Substitutions in a minibinder against a bacterial four helix bundle protein

The target is a four helix bundle protein from bacteria.

Target sequence: MRDFKELKVWTKSHKLCLLIYGITNEFPNEEKFGVISQIRRASSSVPTNIAEGCGHDSNKEFARYLRIASASISEVEYLVILSADLNYVQEEQKIELMNQVISIKKMLYHLVKSIT

Starting binder sequence: LDAEIKKAEKKLRKGIKEMKALGDKKWAFYIKSAEKELEKIPVVEADTPAELKEKKLQLKMVLEDFVIIADDIILVTKEIQAKEKKKKNY

Folding the sequences together gives this model.
């Protein structure tokens, strides 16, 4: 089994998740079960699926979980755009979040390609 | 900023060299993509100093991302190769 804490893509996705939890603390309370819940779930799903993939011995299963993480980062991408368009996120915050999303997306893509 | 770009370039070229030494063709796409970004370093230019700074910041970020990708690919590839050698024992 692989230690997920050794993967830098996991570390970056974990930090993005923490940043999203911090930013969404300031979202309107009426979004508690709306956008707040959705983006927190999607963002935590990224490092969760990377870690779960590391718990499997097979490279096929590892790649499958990395692809699930990739789908989750695409969901985060949309929810960041939505949050900015609803004026819950300032332009500087949007740029920082999108930069991190794009970075993780590329990292997952290349890692999957290197396994398969 | 220019110093930071040179640092990222050095790290990335080292990572590419190590991946080539591992002898697996699976990361040819990564290497092609990374080398394309490295080719931008001597030709980056813009109409204003502010635009130039922004382009250099973006290039730095992309190069640093490729360094991180290389680190993870090298780690995973070495683990896979070690596992495959154990399976081929008679």

Every structure here, and every gain, loss or neutral effect, is a computational estimate rather than a measurement.

Round 1. Judged against the starting design, I80D confers improved predicted binding. Ile80, on the binder's third helix, rests against target Asn59. Asp80 hydrogen bonds to that asparagine and forms a salt bridge with target Arg2. A carboxylate probably suits this polar, positively charged spot better than a hydrocarbon side chain, which can make neither interaction. This variant becomes the working design.

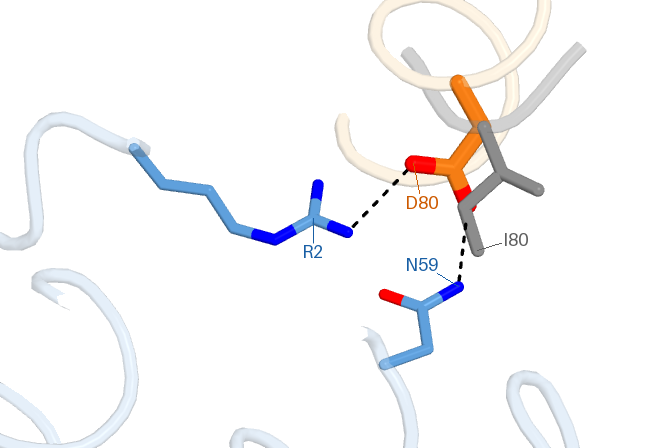
I80D beside target Arg2 and Asn59, with the old side chain in gray, the new one in orange and the target residues in blue. Dashes in these pictures mark polar contacts in a single prediction; some don't hold up in repeat predictions, and the text doesn't count them.

Round 2. I69W is evaluated for its effect on binding, and the computed call is strongly unfavorable. Ile69, on helix 3, lies against target Met107 and His110. Trp69 keeps both and reaches target Lys106, but binder Asp65 loses its packing with target Ser103 and Met107, and binder Phe29 leaves target Tyr109. The indole may be too bulky here, pushing its neighbors off the surface. New contacts elsewhere, with target Leu111 and Ser114, evidently do not compensate. Ile69 stays.

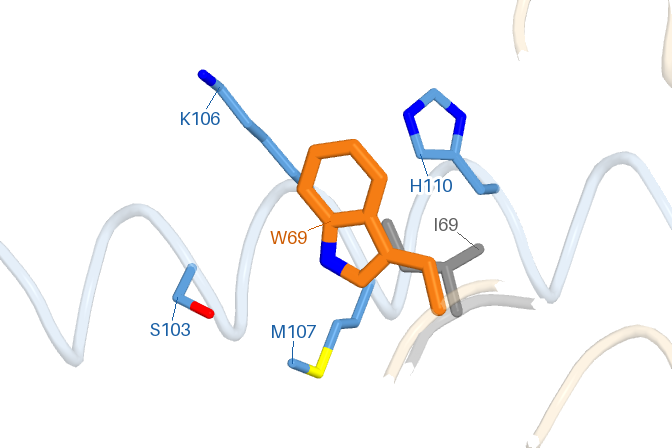
I69W with target Ser103, Lys106, Met107 and His110.

Round 3. If W27L is made, the binder is expected to bind the target better. Trp27, on helix 2, has no lasting contact with the target, whereas Leu27 settles against target Ser114. Binder Ile73 also gains contact with target His110 and Leu111, while binder Ile69 loses it with His110. The smaller leucine plausibly lets this part of the binder seat more closely. W27L joins the working design.

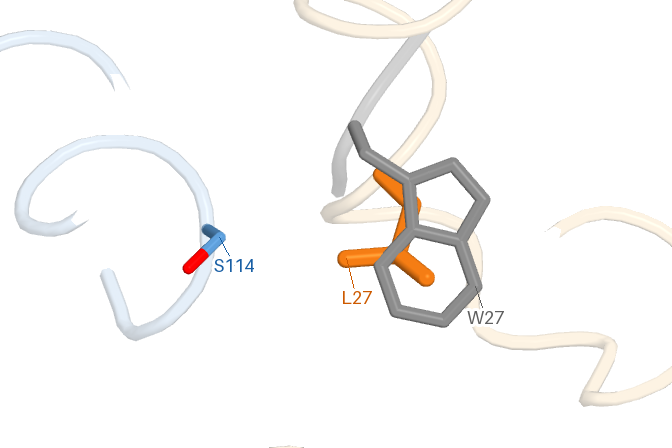
W27L with target Ser114.

Round 4. Following Y30S, the modelled complex is more stable. Tyr30, on helix 2, leans on target His110; Ser30 keeps that contact and adds a hydrogen bond to it. On binder helix 3, Asp65 gains a salt bridge with target Lys106, and Phe66 and Ile69 close against the same lysine. A short side chain may both place its hydroxyl within reach of the imidazole and let the neighboring helix approach. Y30S is carried forward.

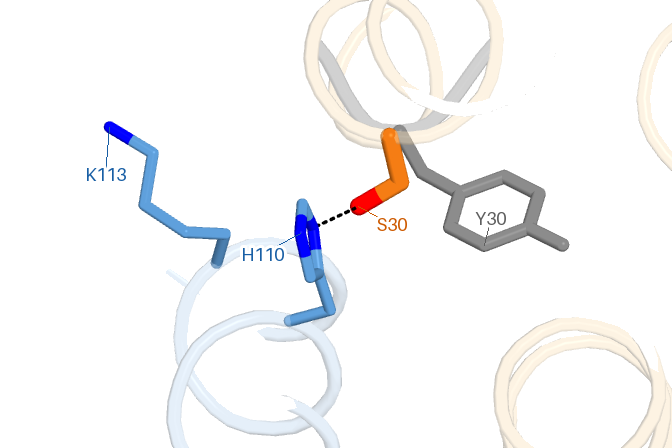
Y30S with target His110 and Lys113.

Round 5. The E79G variant of the working design keeps about the same predicted affinity. Glu79, on helix 3, forms a salt bridge with target Arg2 but also sits near the negative charge of target Glu6. Gly79 makes no persistent contact. Removing an attraction and a repulsion together may roughly cancel, particularly with binder Asp80 still paired to Arg2. The working design retains Glu79.

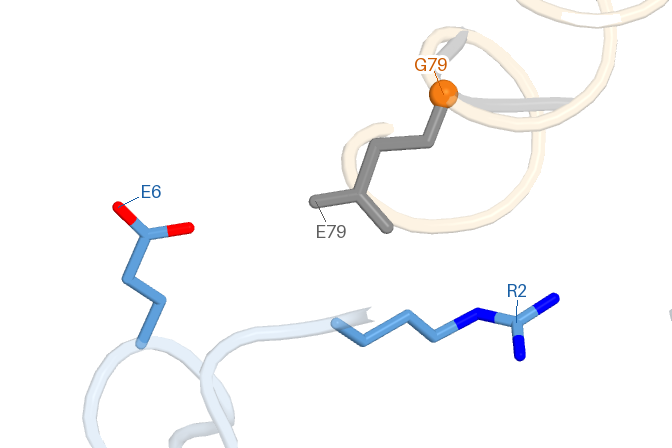
E79G with target Arg2 and Glu6.

Round 6. Model output for V76K: essentially unaltered binding. Val76, on helix 3, nestles among target Arg2, Phe62 and Leu111. Lys76 runs along target Met1, Phe62 and Ile115 and hydrogen bonds to target Asn59. Binder Leu75 and Glu79 also reach Met1, and Glu79 bonds to the Arg2 backbone, but binder Asp80 loses its salt bridge with Arg2. The lysine's methylene groups seem to stand in for valine, with the other gains and losses offsetting each other. Val76 stays.

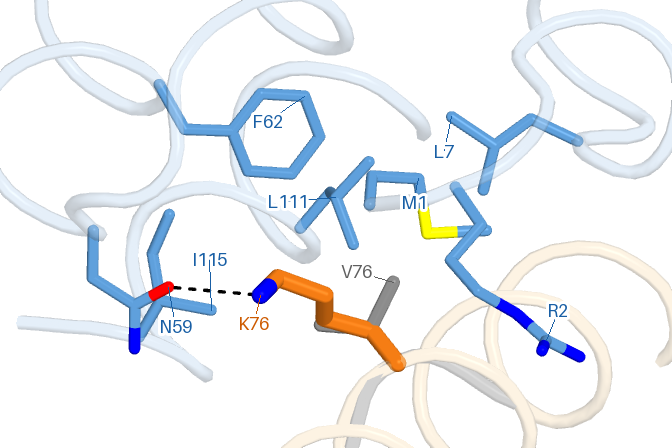
V76K with target Met1, Arg2, Asn59, Phe62, Leu111 and Ile115.

Round 7. Judged against the working design, E79D confers no clear change in predicted binding. The shorter Asp79 preserves the salt bridge with target Arg2 and is no longer close to target Glu6. However, binder Lys83 now lies near Arg2, so one pairing of like charges may simply replace another. The substitution is not carried forward.

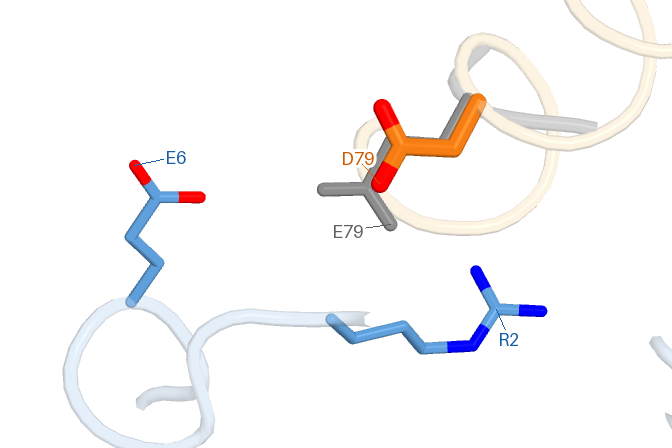
E79D with target Arg2 and Glu6.

Round 8. F29V is evaluated for its effect on binding, and the computed call is neutral. Phe29, on helix 2, spreads across target Tyr109, His110 and Lys113, while Val29 only grazes Tyr109 and His110. The lost packing would suggest a cost, so the contacts do not explain this result. The working design keeps Phe29.

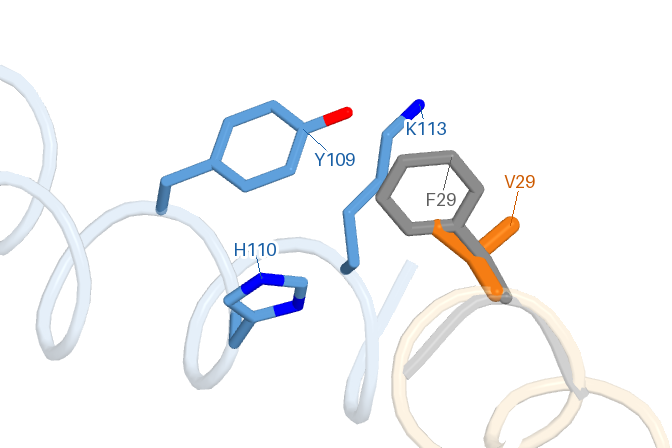
F29V with target Tyr109, His110 and Lys113.

Round 9. If I68D is made, the binder is expected to bind about equally well. Ile68, on helix 3, contacts target Lys8, Lys12 and Met107. Asp68 keeps these neighbors and forms salt bridges with the lysines, but binder Asp65 slips from Met107 and binder Phe66 from target Lys106. Those losses, with the cost of stripping water from charged groups, may absorb the electrostatic gain. Ile68 stays.

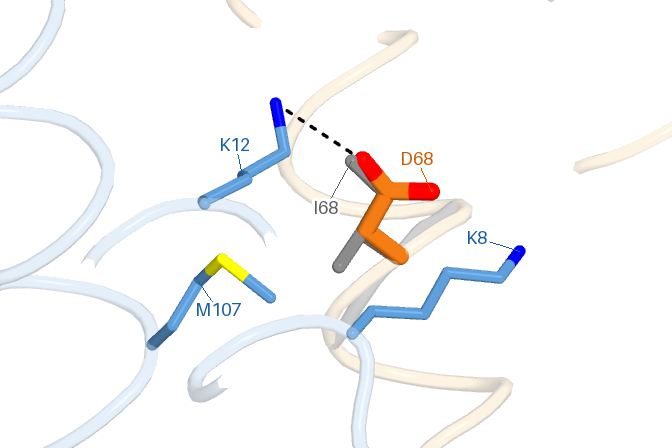
I68D with target Lys8, Lys12 and Met107.

Round 10. Following I68V, the modelled complex is about as stable as that of the working design. Valine is one carbon smaller than isoleucine and still meets target Lys8, Lys12 and Met107, so the extra carbon appears to contribute little. The working design is unchanged.

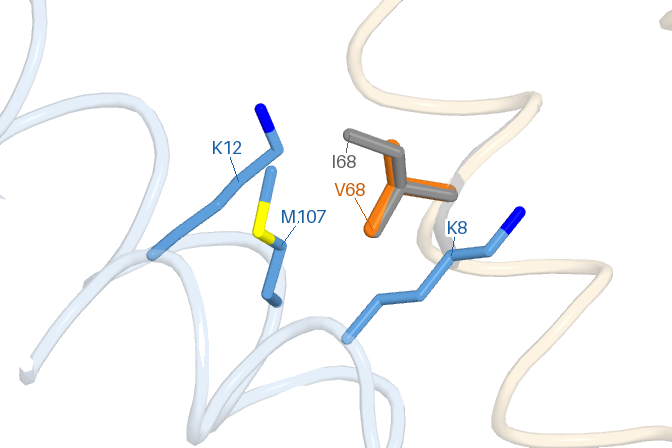
I68V with target Lys8, Lys12 and Met107.

Round 11. The I73N variant roughly keeps its predicted affinity. Ile73, on helix 3, touches target His110 and Ser114. Asn73 gives up His110 but stays against Ser114 and hydrogen bonds to it, while binder Val76 shifts from target Phe62 to target Ile115. The new polar bond may make up for the lost nonpolar contact. Ile73 is retained.

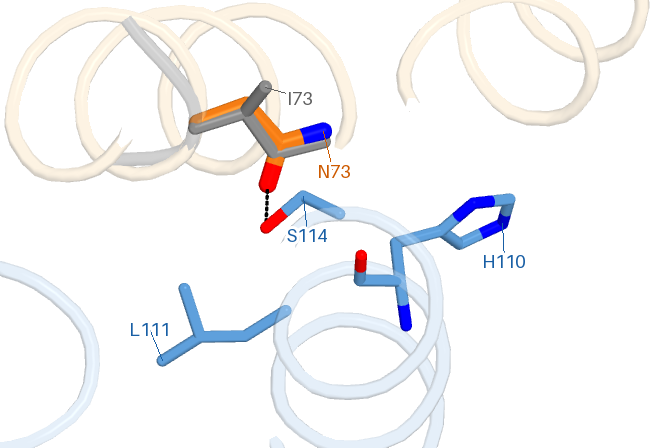
I73N with target His110, Leu111 and Ser114.

Round 12. Model output for I68R: little change in binding. Like isoleucine, Arg68 lies along target Lys8, Lys12 and Met107, though it brings a positive charge near Lys12. Binder Asp65 loses its packing with Met107, and binder Asp71 with Lys8. Since acidic, basic and small nonpolar side chains all fare alike, position 68 may be exposed enough for water to screen its charge. Ile68 remains.

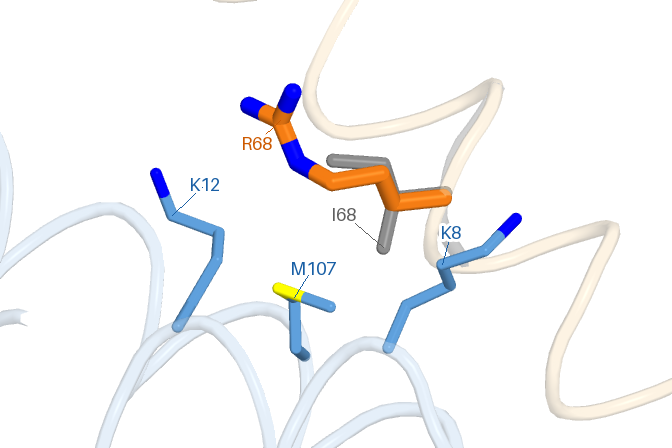
I68R with target Lys8, Lys12 and Met107.

Round 13. Judged against the working design, D71W confers no appreciable change in predicted binding. Asp71, on helix 3, sits against target Lys8 and forms a salt bridge with it. Trp71 keeps the contact without the charge pairing. The salt bridge may be worth little, or an indole beside the lysine may be worth about as much. Asp71 stays.

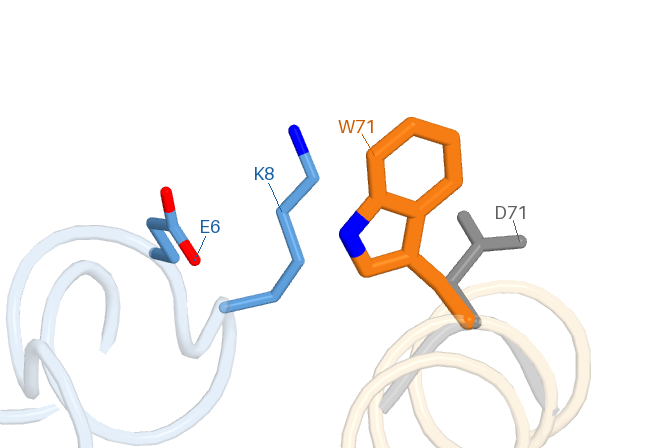
D71W with target Glu6 and Lys8.

Round 14. V62W is evaluated for its effect on binding, and the computed call is neutral. Val62, on helix 3, only brushes target Lys106, and the much larger Trp62 does no more. The position probably lies at the rim of the interface, where added bulk neither fills a gap nor collides with the target. The substitution is not kept.

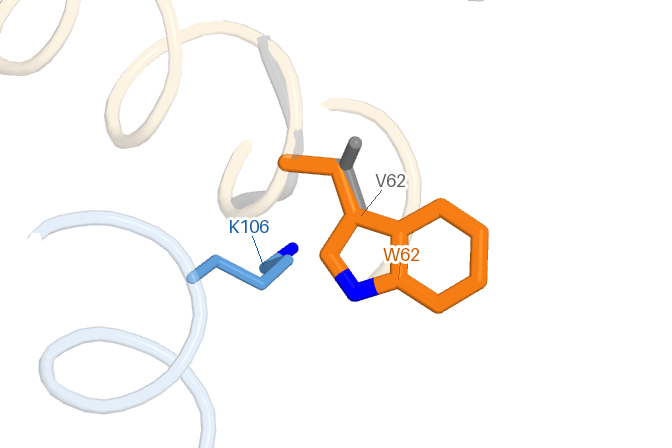
V62W with target Lys106.

Round 15. If F29W is made, the binder is expected to bind about as well as before. Trp29 keeps the phenylalanine's contacts with target Tyr109 and Lys113 and adds a hydrogen bond to Tyr109, but it loses target His110. Together with F29V, this suggests that the size of the nonpolar side chain here matters little. Phe29 stays.

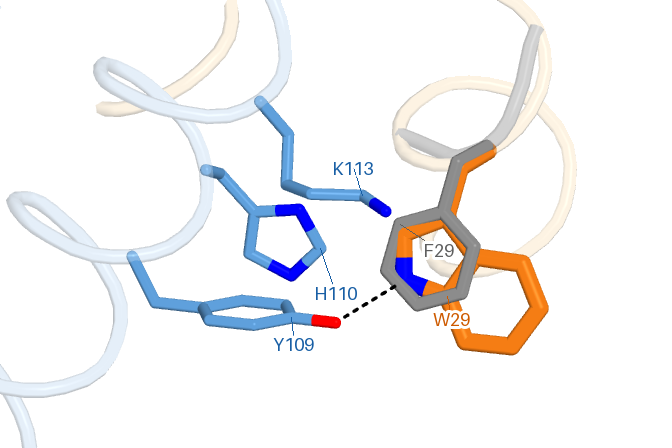
F29W with target Tyr109, His110 and Lys113.

Round 16. Following K25E, the modelled complex is about equally stable. Neither Lys25 nor Glu25, on binder helix 2, holds a contact with the target, so the reversed charge is probably too far from the target to matter. The working design retains Lys25.

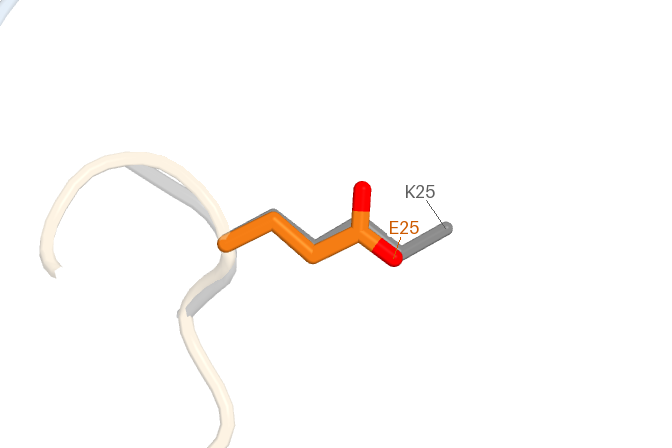
K25E, with no target residue near enough to be drawn.

Round 17. The V62S variant keeps much the same predicted affinity. Where valine skims target Lys106, Ser62 hydrogen bonds to it, and binder Asp65 gains packing against the same lysine. A bond to a flexible lysine at the rim competes with water, which may explain why it adds so little. Val62 stays.

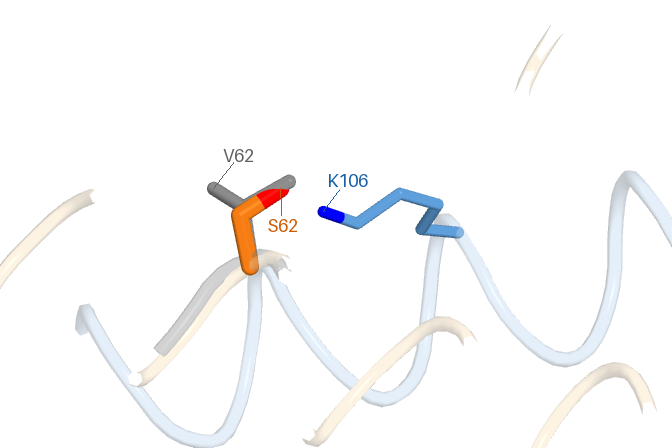
V62S with target Lys106.

Round 18. Model output for L27V: binding about unaltered. Leu27 rests against target Ser114, which the shorter Val27 hardly reaches. Because weakening this contact has little effect, the gain in round 3 may owe more to removing tryptophan than to leucine's own packing. Leu27 is retained.

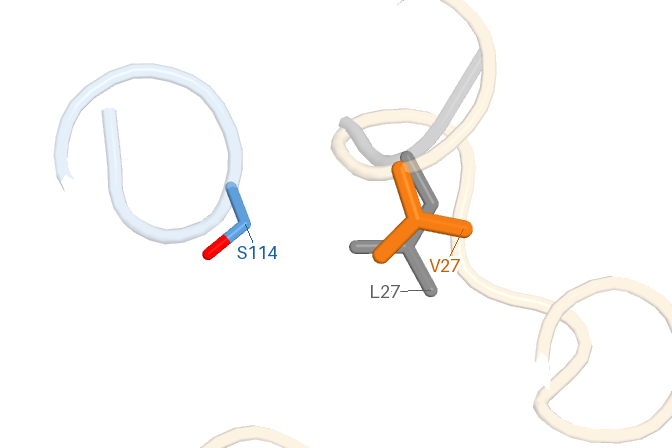
L27V with target Ser114.

The best design overall is the working design, I80D+W27L+Y30S. It is predicted to bind far better than the starting design, and its interface is modelled with confidence.

Final binder sequence: LDAEIKKAEKKLRKGIKEMKALGDKKLAFSIKSAEKELEKIPVVEADTPAELKEKKLQLKMVLEDFVIIADDIILVTKEDQAKEKKKKNY

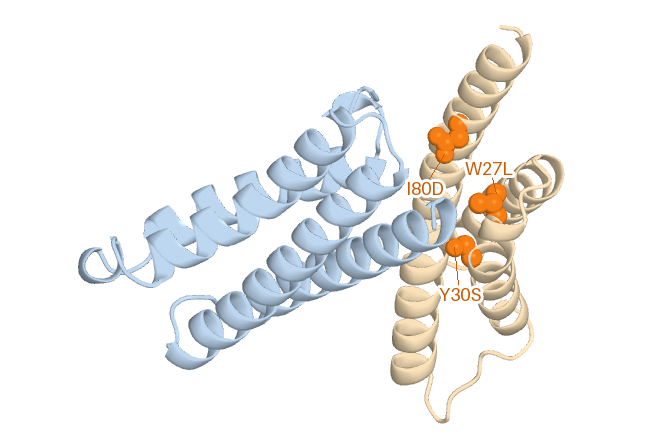
The whole final complex, with the target in pale blue, the binder in pale orange and the side chains that differ from the start as orange spheres.

Against this target, the predictions favor a binder whose second and third helices fit closely along the target helix running from Asn99 to Ile115. On the binder, that means a medium aliphatic side chain at 69 against target Lys106, Met107 and His110, a small hydrogen bonding residue at 30 facing His110, and leucine or valine at 27 near target Ser114. At the polar patch formed by target Arg2 and Asn59, they favor aspartate over isoleucine at binder position 80.

Other acidic residues of the binder also appear to carry the modelled interface. Asp65 bonds to target Ser103 and Lys106, and Asp72 to the backbone of target Lys8 and Val9. Neither is substituted in these rounds, so their importance is inferred from contacts alone.

The predictions disfavor large aromatic side chains at binder positions 27, 30 and 69, above all tryptophan at 69. They are largely indifferent to the single substitutions tried at 25, 29, 62, 68, 71, 73, 76 and 79, even those that add a salt bridge or hydrogen bond. A new polar bond seems to be favored where it suits its target partner, lies within the interface and leaves the surrounding contacts largely intact.